Researcher: The target is arsenate reductase: MTSWVPGACTLPTVDQPLRQAEFDDVFAESGRCVERTADTAVRVEFEPAAAVAARLADLAMRECSCCSFFGFTLRMSDGRLLLDVEVPAAHLPVLDALAARATSAIPGARA

The starting binder is a nanobody, numbered sequentially along its chain: DVQLVESGGGLVQPGGSLRLSCAASESGVKIRAAAWYRQGPGEQRELVAVINLASDTFYADSVKGRFTISRDNAKNMVYLLMSNLRPEDTAVYYCNRHTNAPWGQGTQVTVSS

Backbone model:
Amino acid sequence: MTSWVPGACTLPTVDQPLRQAEFDDVFAESGRCVERTADTAVRVEFEPAAAVAARLADLAMRECSCCSFFGFTLRMSDGRLLLDVEVPAAHLPVLDALAARATSAIPGARA
Amino acid sequence: DVQLVESGGGLVQPGGSLRLSCAASESGVKIRAAAWYRQGPGEQRELVAVINLASDTFYADSVKGRFTISRDNAKNMVYLLMSNLRPEDTAVYYCNRHTNAPWGQGTQVTVSS
């Protein structure tokens, strides 16, 4: 199972499995597709529901608090809900792992 | 943020079994990913087990093969079945549904001969 929590993150080890499960659940329950938008950026589209947007905002804020190299942008426009995830080039393996988990969890995603 | 309520703790002899339960304190709150933690006397809180909505699981090495985390989505419940209990399993057990959620009161498990 691919994990994206490297030594550069400050998330306590005991919290890592639950945090990963939280992301897996939002991907599996509400994710629609994953796209690599640049070498250092991934976009995940979600069901455009208020509760989903609230969960994404909370989860993204908690993740970037401990792994400050993440850039999260939540876009709500044109009836779509999009989460853009960016990292510096030095952290590409982290982005790759996150993208792989999203792809694995989202039903019918580019498998 | 909705607090989870732990129950099912008690006093048990070594080698015994207990099943802990975790429920939402309010109706209408779906438990998704959830984890059991424990804190022994004078110790730091440690992870015991995690379950996600699809019932994928993770266990701490100290409890693998003895503890089973499970869920009943129809009842909105998460459980921890503890078997072959040892004195070092004595702790207050907590369940939580995300890393920043408030902790409940926990449920005491005491393993003593």

Modeller: The structures and binding effects here are model predictions, and experiments might show otherwise.

Researcher: The first candidate makes two replacements in the binder's CDR2, Leu53Val and Phe58Ala. Leu53 touches target Glu29 and hydrogen-bonds through its backbone to target Asp25, while Phe58 rests on target Pro17. Would binding change?

Modeller: Yes, it is predicted to be much weaker, so the starting design remains the baseline. No reliable binding arrangement emerges. Smaller side chains may give up useful packing, though neither replacement is isolated.

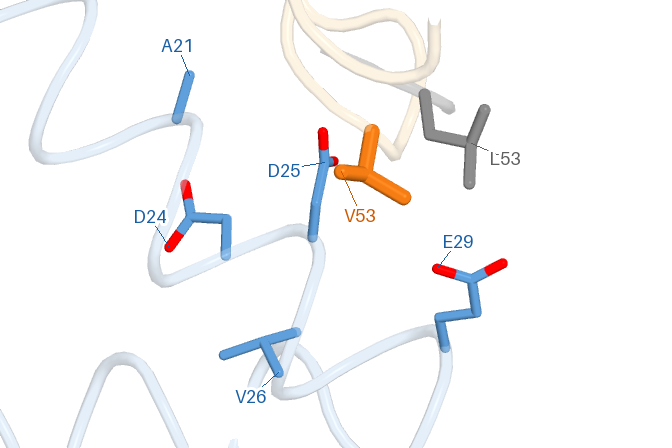
Leu53Val overlaid on the earlier pose near target Asp25 and Glu29, with the old side chain gray, the new one orange and target residues blue. Dashes in these pictures mark polar contacts in a single prediction; the text goes by what most predictions agree on, which may be fewer bonds.

Researcher: In CDR1, Arg32 forms a salt bridge with target Glu29 and lies against target Arg55. In CDR2, Ala54 grazes target Asp25. Do Arg32Ser and Ala54Gly undermine the baseline?

Modeller: Yes, severely, in the prediction, which cannot place the binder with confidence. Losing the salt bridge could contribute, as could glycine loosening the loop.

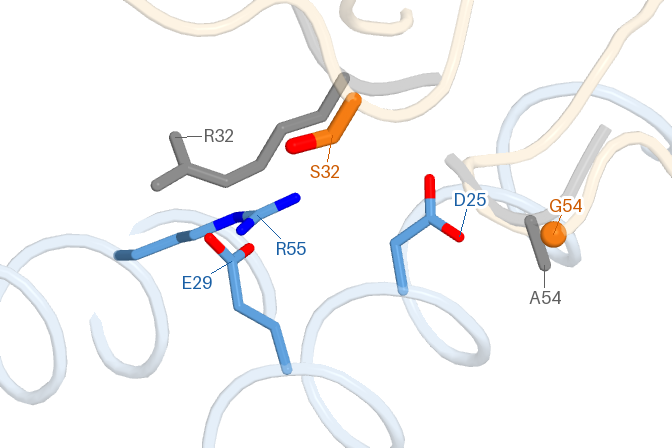
Arg32Ser and Ala54Gly with target Asp25, Glu29 and Arg55.

Researcher: Val50 in CDR2 sits against target Pro17 and Leu18. Does Val50Ile weaken the interaction?

Modeller: Yes, the modelled interaction weakens. Isoleucine keeps both partners, but binder Phe58 loses contact with target Pro17, suggesting that the extra bulk disturbs neighbouring packing.

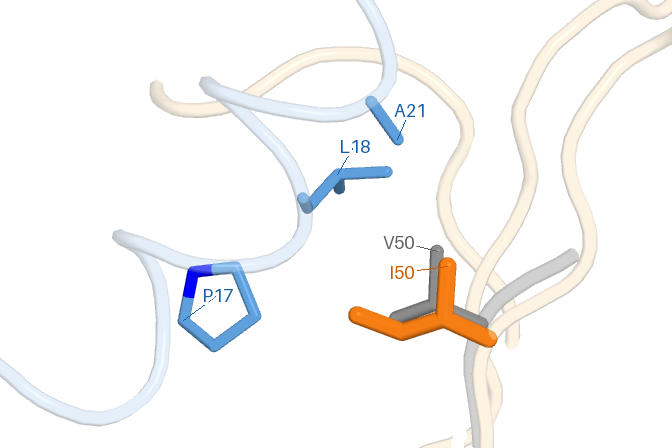
Val50Ile with target Pro17, Leu18 and Ala21.

Researcher: Ala33 in CDR1 nestles against target Ala21 and Glu22, its backbone hydrogen-bonded to target Asp25. Does Ala33Thr make the binder less effective?

Modeller: Yes, far less effective, as predicted binding goes. Threonine adds hydrogen bonds to target Asp25 and the backbone of target Ala21, and trades target Glu22 for Leu18. A branched side chain probably fits poorly so close to the helix, despite the added bonds.

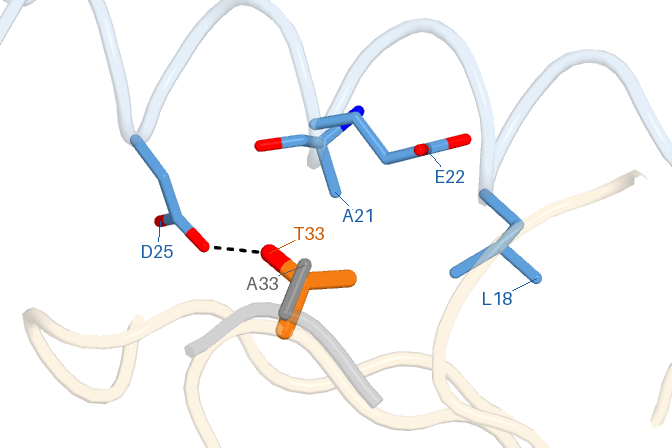
Ala33Thr with target Leu18, Ala21, Glu22 and Asp25.

Researcher: Thr99 in CDR3 contacts target Asp15, Leu18 and Arg19, with hydrogen bonds to that arginine and, through its backbone, target Glu22. Is Thr99Arg an improvement?

Modeller: No, it is a large predicted step backward, without a dependable pose. A positive charge beside target Arg19 would plausibly be repelled.

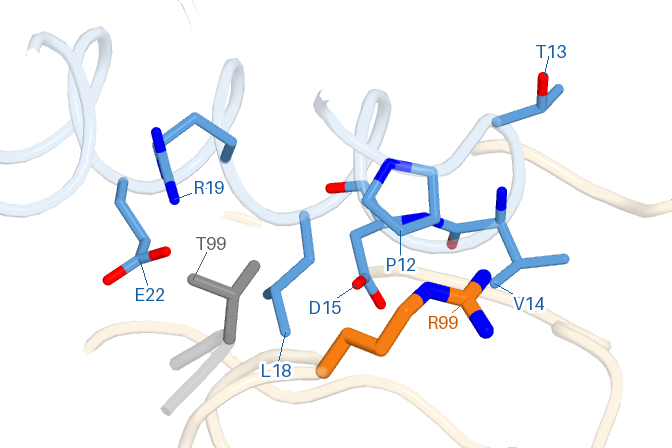
Thr99Arg overlaid on the earlier pose near target Asp15, Leu18, Arg19 and Glu22.

Researcher: Arg32Tyr with Phe58Lys changes the binder's salt-bridge partner for target Glu29 and its ring against target Pro17. Would this candidate bind differently?

Modeller: Yes, it is expected to bind much more weakly, and its placement is uncertain. Removing a charge pair and putting charge beside a nonpolar proline could both hurt.

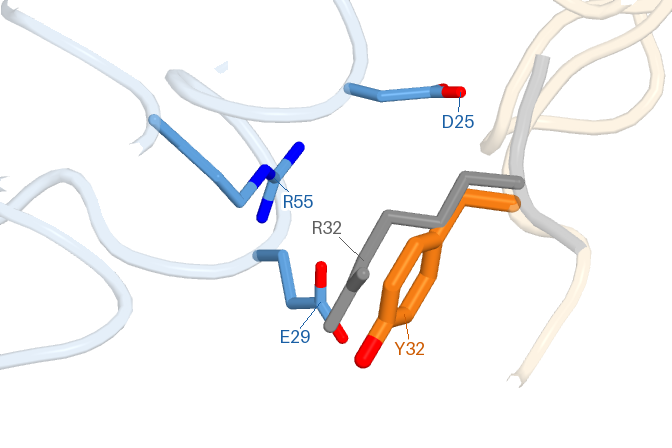
Arg32Tyr overlaid on the earlier pose near target Asp25, Glu29 and Arg55.

Researcher: Asn52 in CDR2 only brushes target Ala21, Asp24 and Asp25, and Arg97 in CDR3 skims target Leu18 and Glu22. Do Asn52Asp and Arg97Ala undermine binding?

Modeller: Yes, computed binding suffers. Ala97 stays peripheral, while binder His98 and Thr99 gain hydrogen bonds to target Glu22, and His98 loses packing against target Glu22 and Arg62. Asp52 lies near the negative target Asp24 and Asp25, so repulsion may contribute.

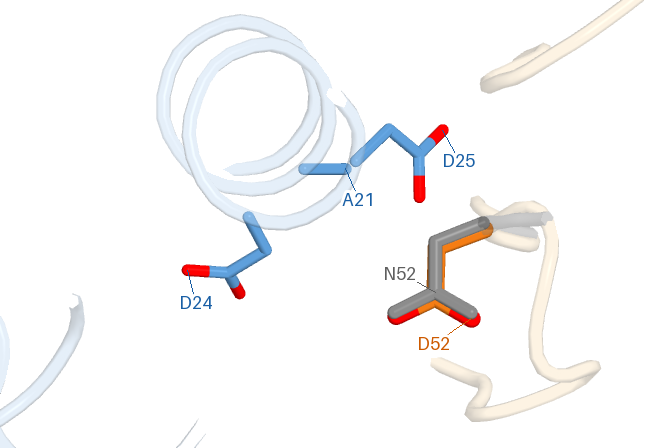
Asn52Asp with target Ala21, Asp24 and Asp25.

Researcher: Ala34 in CDR1 hardly reaches target Leu18. Does Ala34Val weaken the interaction?

Modeller: No, the predicted interaction tightens, and this becomes the baseline. Valine also makes little contact, but binder Asn52 gains a hydrogen bond to target Asp24. The benefit may be indirect, through the positioning of nearby residues.

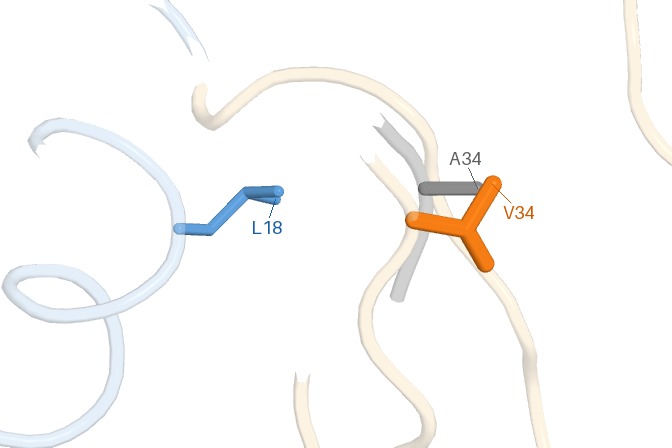
Ala34Val with target Leu18.

Researcher: Binder Arg32 and Leu53 both touch target Glu29. Do Arg32Tyr and Leu53Phe make the binder less effective?

Modeller: Yes, less effective in the model. Tyr32 hydrogen-bonds to target Glu29 and Arg55, but the salt bridge goes, and Phe53 keeps only its backbone bond to target Asp25. Binder Asn52 also loses its hold on target Ala21 and Asp24. The new bonds apparently cannot cover these losses.

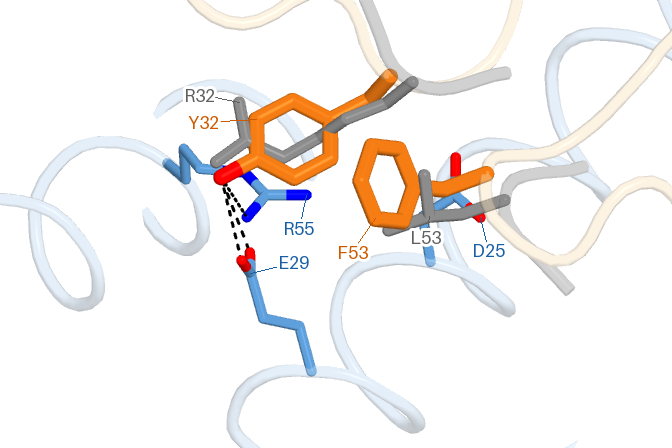
Arg32Tyr and Leu53Phe with target Asp25, Glu29 and Arg55.

Researcher: In the baseline, Asn52 touches target Ala21 and hydrogen-bonds to target Asp24. Is Asn52Leu an improvement?

Modeller: No, predicted binding falls sharply, with no trustworthy pose. Leucine is similar in size but lacks the amide, which suggests that the hydrogen bond matters.

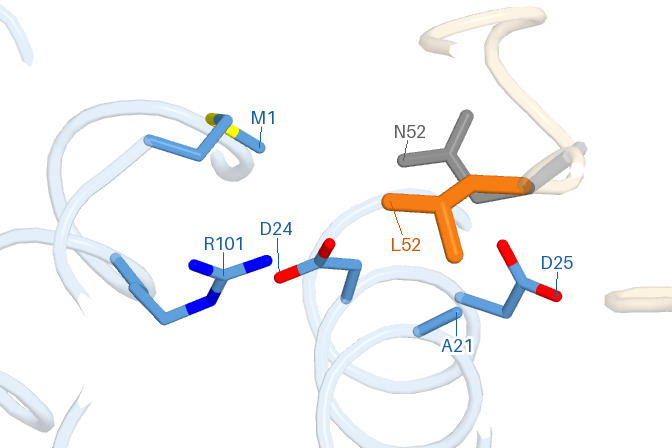
Asn52Leu overlaid on the earlier pose near target Ala21, Asp24 and Asp25.

Researcher: Asn52Glu changes that same partner of target Asp24, and Asn100Phe changes a CDR3 residue touching target Arg62. Would the pair alter binding?

Modeller: Yes, modelled binding is much weaker, and the complex is too uncertain to assign contacts. Glutamate would face an acidic patch, and the large ring might add crowding.

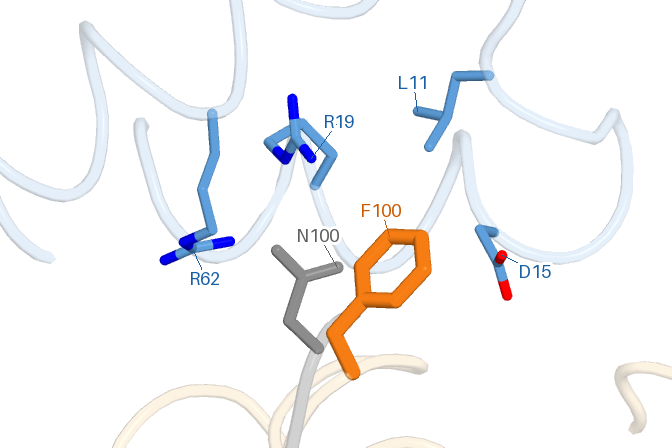
Asn100Phe overlaid on the earlier pose near target Asp15, Arg19 and Arg62.

Researcher: Do Arg32Asp and Leu53Phe, both at binder positions contacting target Glu29, undermine the baseline?

Modeller: Yes, heavily, according to the prediction. Asp32 forms a salt bridge with target Arg55 in place of Glu29, but sits near the like-charged target Asp25. Phe53 again loses target Glu29. Charge reversal probably suits this mostly acidic surface poorly, though the ring may share the blame.

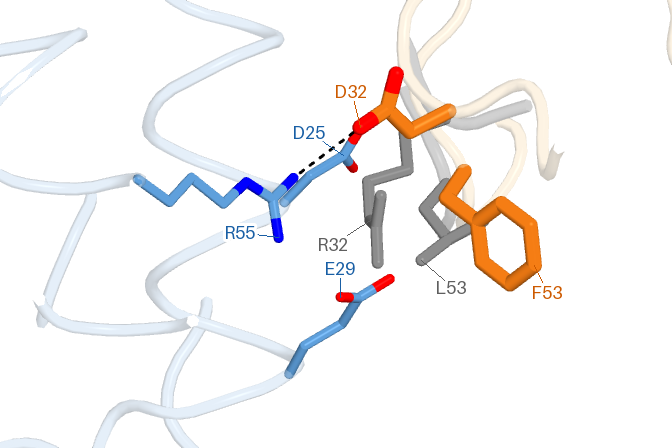
Arg32Asp and Leu53Phe with target Asp25, Glu29 and Arg55.

Researcher: Binder Phe58 leans on target Pro17. Does Phe58Tyr weaken the interaction?

Modeller: Yes, the computed interaction weakens. Tyrosine still meets that proline, so the contacts do not explain the cost of the hydroxyl.

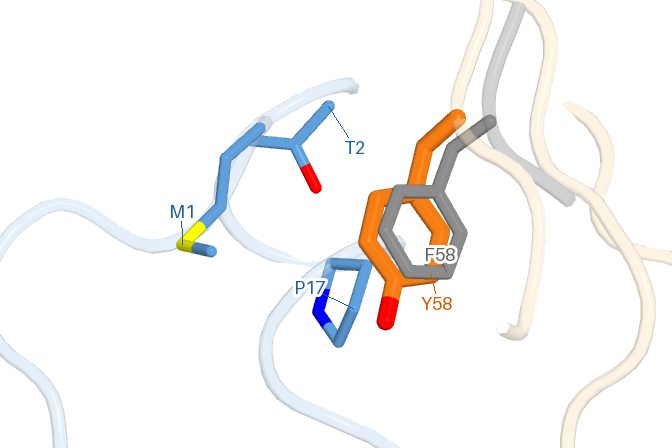
Phe58Tyr with target Met1, Thr2 and Pro17.

Researcher: In CDR3, Arg97 skims target Leu18 and Glu22. Thr99 touches target Asp15 and Leu18 and now hydrogen-bonds to target Arg19 and Arg62. Do Arg97Tyr and Thr99Glu make the binder less effective?

Modeller: No, it is predicted to be more effective, and both join the baseline. Glu99 forms salt bridges with both target arginines, while Tyr97 remains peripheral. Binder Tyr37 loses its hydrogen bond to target Asp15, and binder Asn100 its contact with target Arg62. Charge pairing is a likely explanation, consistent with arginine faring badly at 99, but tyrosine's share cannot be separated.

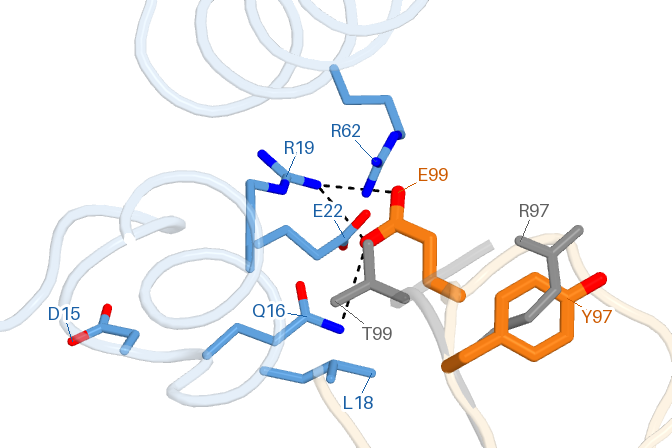
Thr99Glu and Arg97Tyr with target Leu18, Arg19, Glu22 and Arg62.

Researcher: Binder Arg32 pairs with target Glu29, and binder Asn52 with target Asp24. Is Arg32Asn with Asn52Lys an improvement?

Modeller: No, it is a major predicted setback. Lys52 makes a salt bridge with target Asp24 but approaches target Arg101, and Asn32 scarcely reaches the target. Repulsion and the lost contacts at 32 may outweigh the new pair.

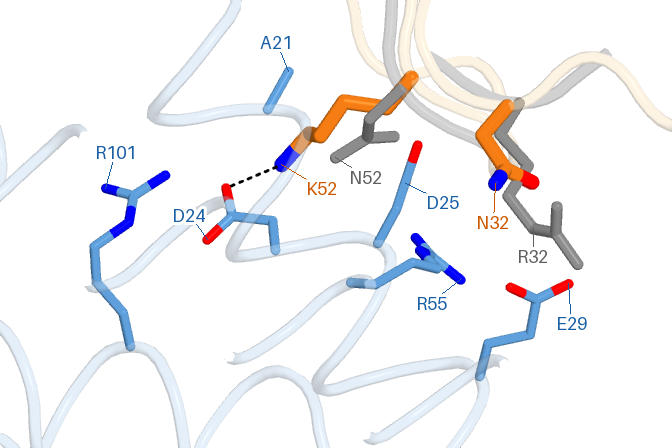
Asn52Lys and Arg32Asn with target Asp24, Glu29, Arg55 and Arg101.

Researcher: Binder Ala33 sits against target Ala21 and bonds through its backbone to target Asp25, which binder Ala54 grazes. Would Ala33Leu with Ala54Gly change binding?

Modeller: Yes, much weaker binding is expected, and no convincing pose appears. As with threonine, position 33 may lack room, although glycine could also contribute.

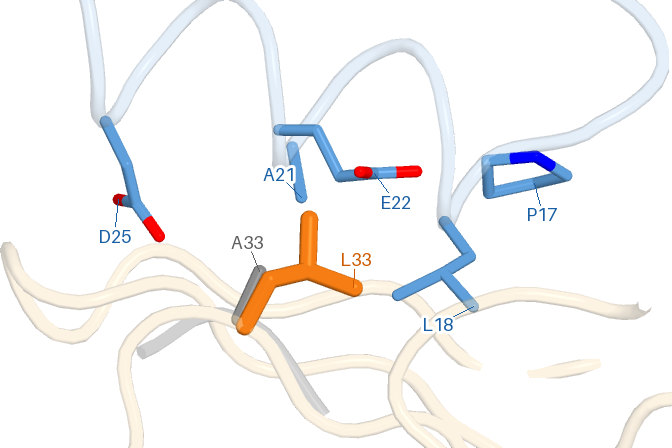
Ala33Leu overlaid on the earlier pose near target Ala21, Glu22 and Asp25.

Researcher: Gly28 in CDR1 has no consistent target contact, and binder Phe58 rests on target Pro17. Do Gly28Ser and Phe58Ile undermine the baseline?

Modeller: No, they build on its predicted binding, and both are carried forward. Ser28 still lacks a steady partner, and Ile58 only brushes the proline. However, binder Ala33 regains contact with target Glu22, and binder Tyr37 its hydrogen bond to target Asp15. The binder may seat better overall, through either replacement or both.

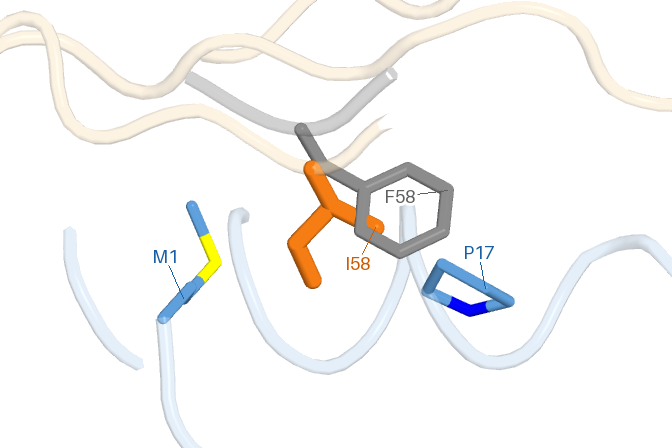
Phe58Ile with target Met1 and Pro17.

Researcher: Binder Asn52 lies against target Ala21 and Asp24, hydrogen-bonding to the latter. Does Asn52Met weaken the interaction?

Modeller: Yes, it weakens in the model. Methionine keeps only target Ala21, and binder Ala33 loses target Glu22. This again points to a need for the small polar amide.

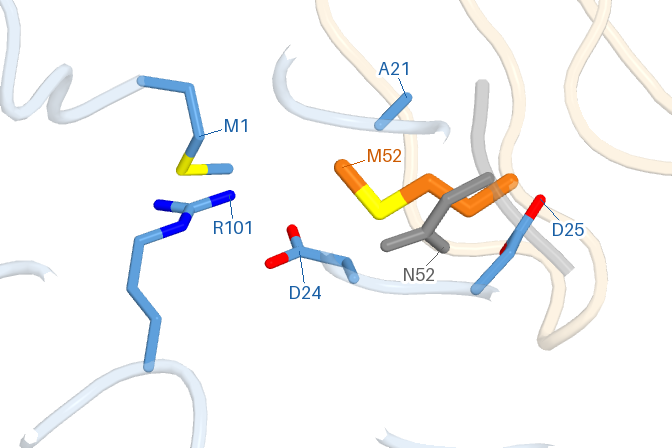
Asn52Met with target Ala21, Asp24 and Asp25.

Researcher: Ala35 in CDR1 touches target Leu18. Does Ala35Val make the binder less effective?

Modeller: Yes, predicted binding is far poorer. Valine retains that contact, and binder Ile58 gains packing against target Pro17. Crowding is possible, but the contacts alone do not explain the drop.

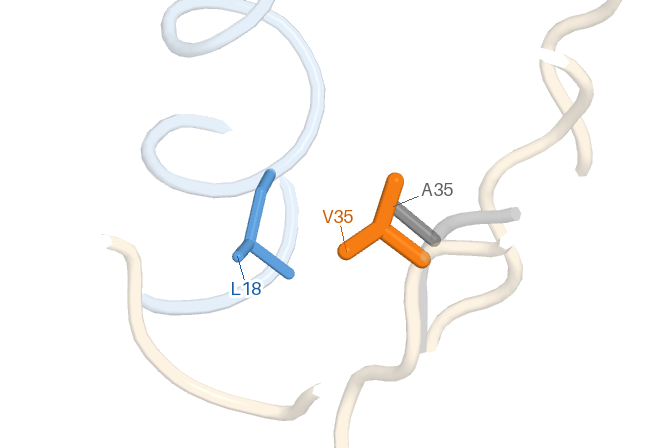
Ala35Val with target Leu18.

Researcher: Which design is best overall?

Modeller: The one carrying Gly28Ser, Ala34Val, Phe58Ile, Arg97Tyr and Thr99Glu, which has a confidently modelled interface and far better predicted binding than the start: DVQLVESGGGLVQPGGSLRLSCAASESSVKIRAVAWYRQGPGEQRELVAVINLASDTIYADSVKGRFTISRDNAKNMVYLLMSNLRPEDTAVYYCNYHENAPWGQGTQVTVSS

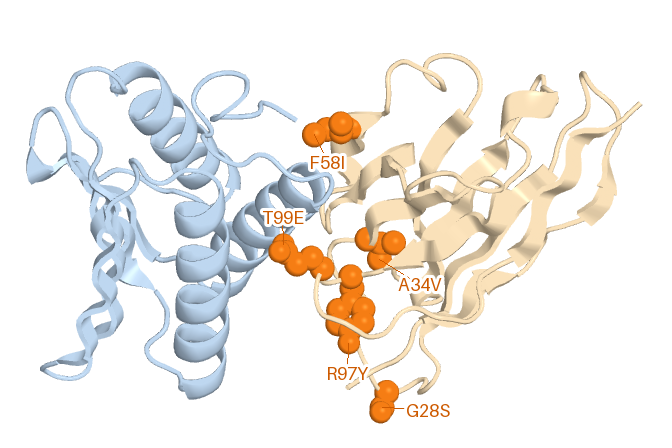
The final complex, with the target pale blue, the binder pale orange and side chains that differ from the start as orange spheres.

Researcher: What does this target want from a binder?

Modeller: The predictions favor compact nonpolar side chains against target Pro17, Leu18 and Ala21. Binder Ala33, Ala35 and Val50 supply these, and enlarging any of them hurts. Framework Leu47 also covers target Pro17, while framework Tyr37 meets target Val14 and Asp15.

Around that patch, they favor matched polar groups: binder Lys30 and Arg32 for target Glu29, binder Asn52 for target Asp24, and the backbones of binder Ala33 and Leu53 for target Asp25. In CDR3, His98 hydrogen-bonds to target Asp58 and Arg62, and Glu99 pairs with target Arg19 and Arg62. Binder Val34 and Ile58 are favored despite little direct contact, though the support for Arg32, Leu53, Ile58 and Glu99 comes from paired replacements.

They disfavor arginine at binder position 99, tyrosine at 58, and charged or greasy side chains at 52. An added hydrogen bond or salt bridge seems to help only when the side chain also fits the space and the surrounding charges.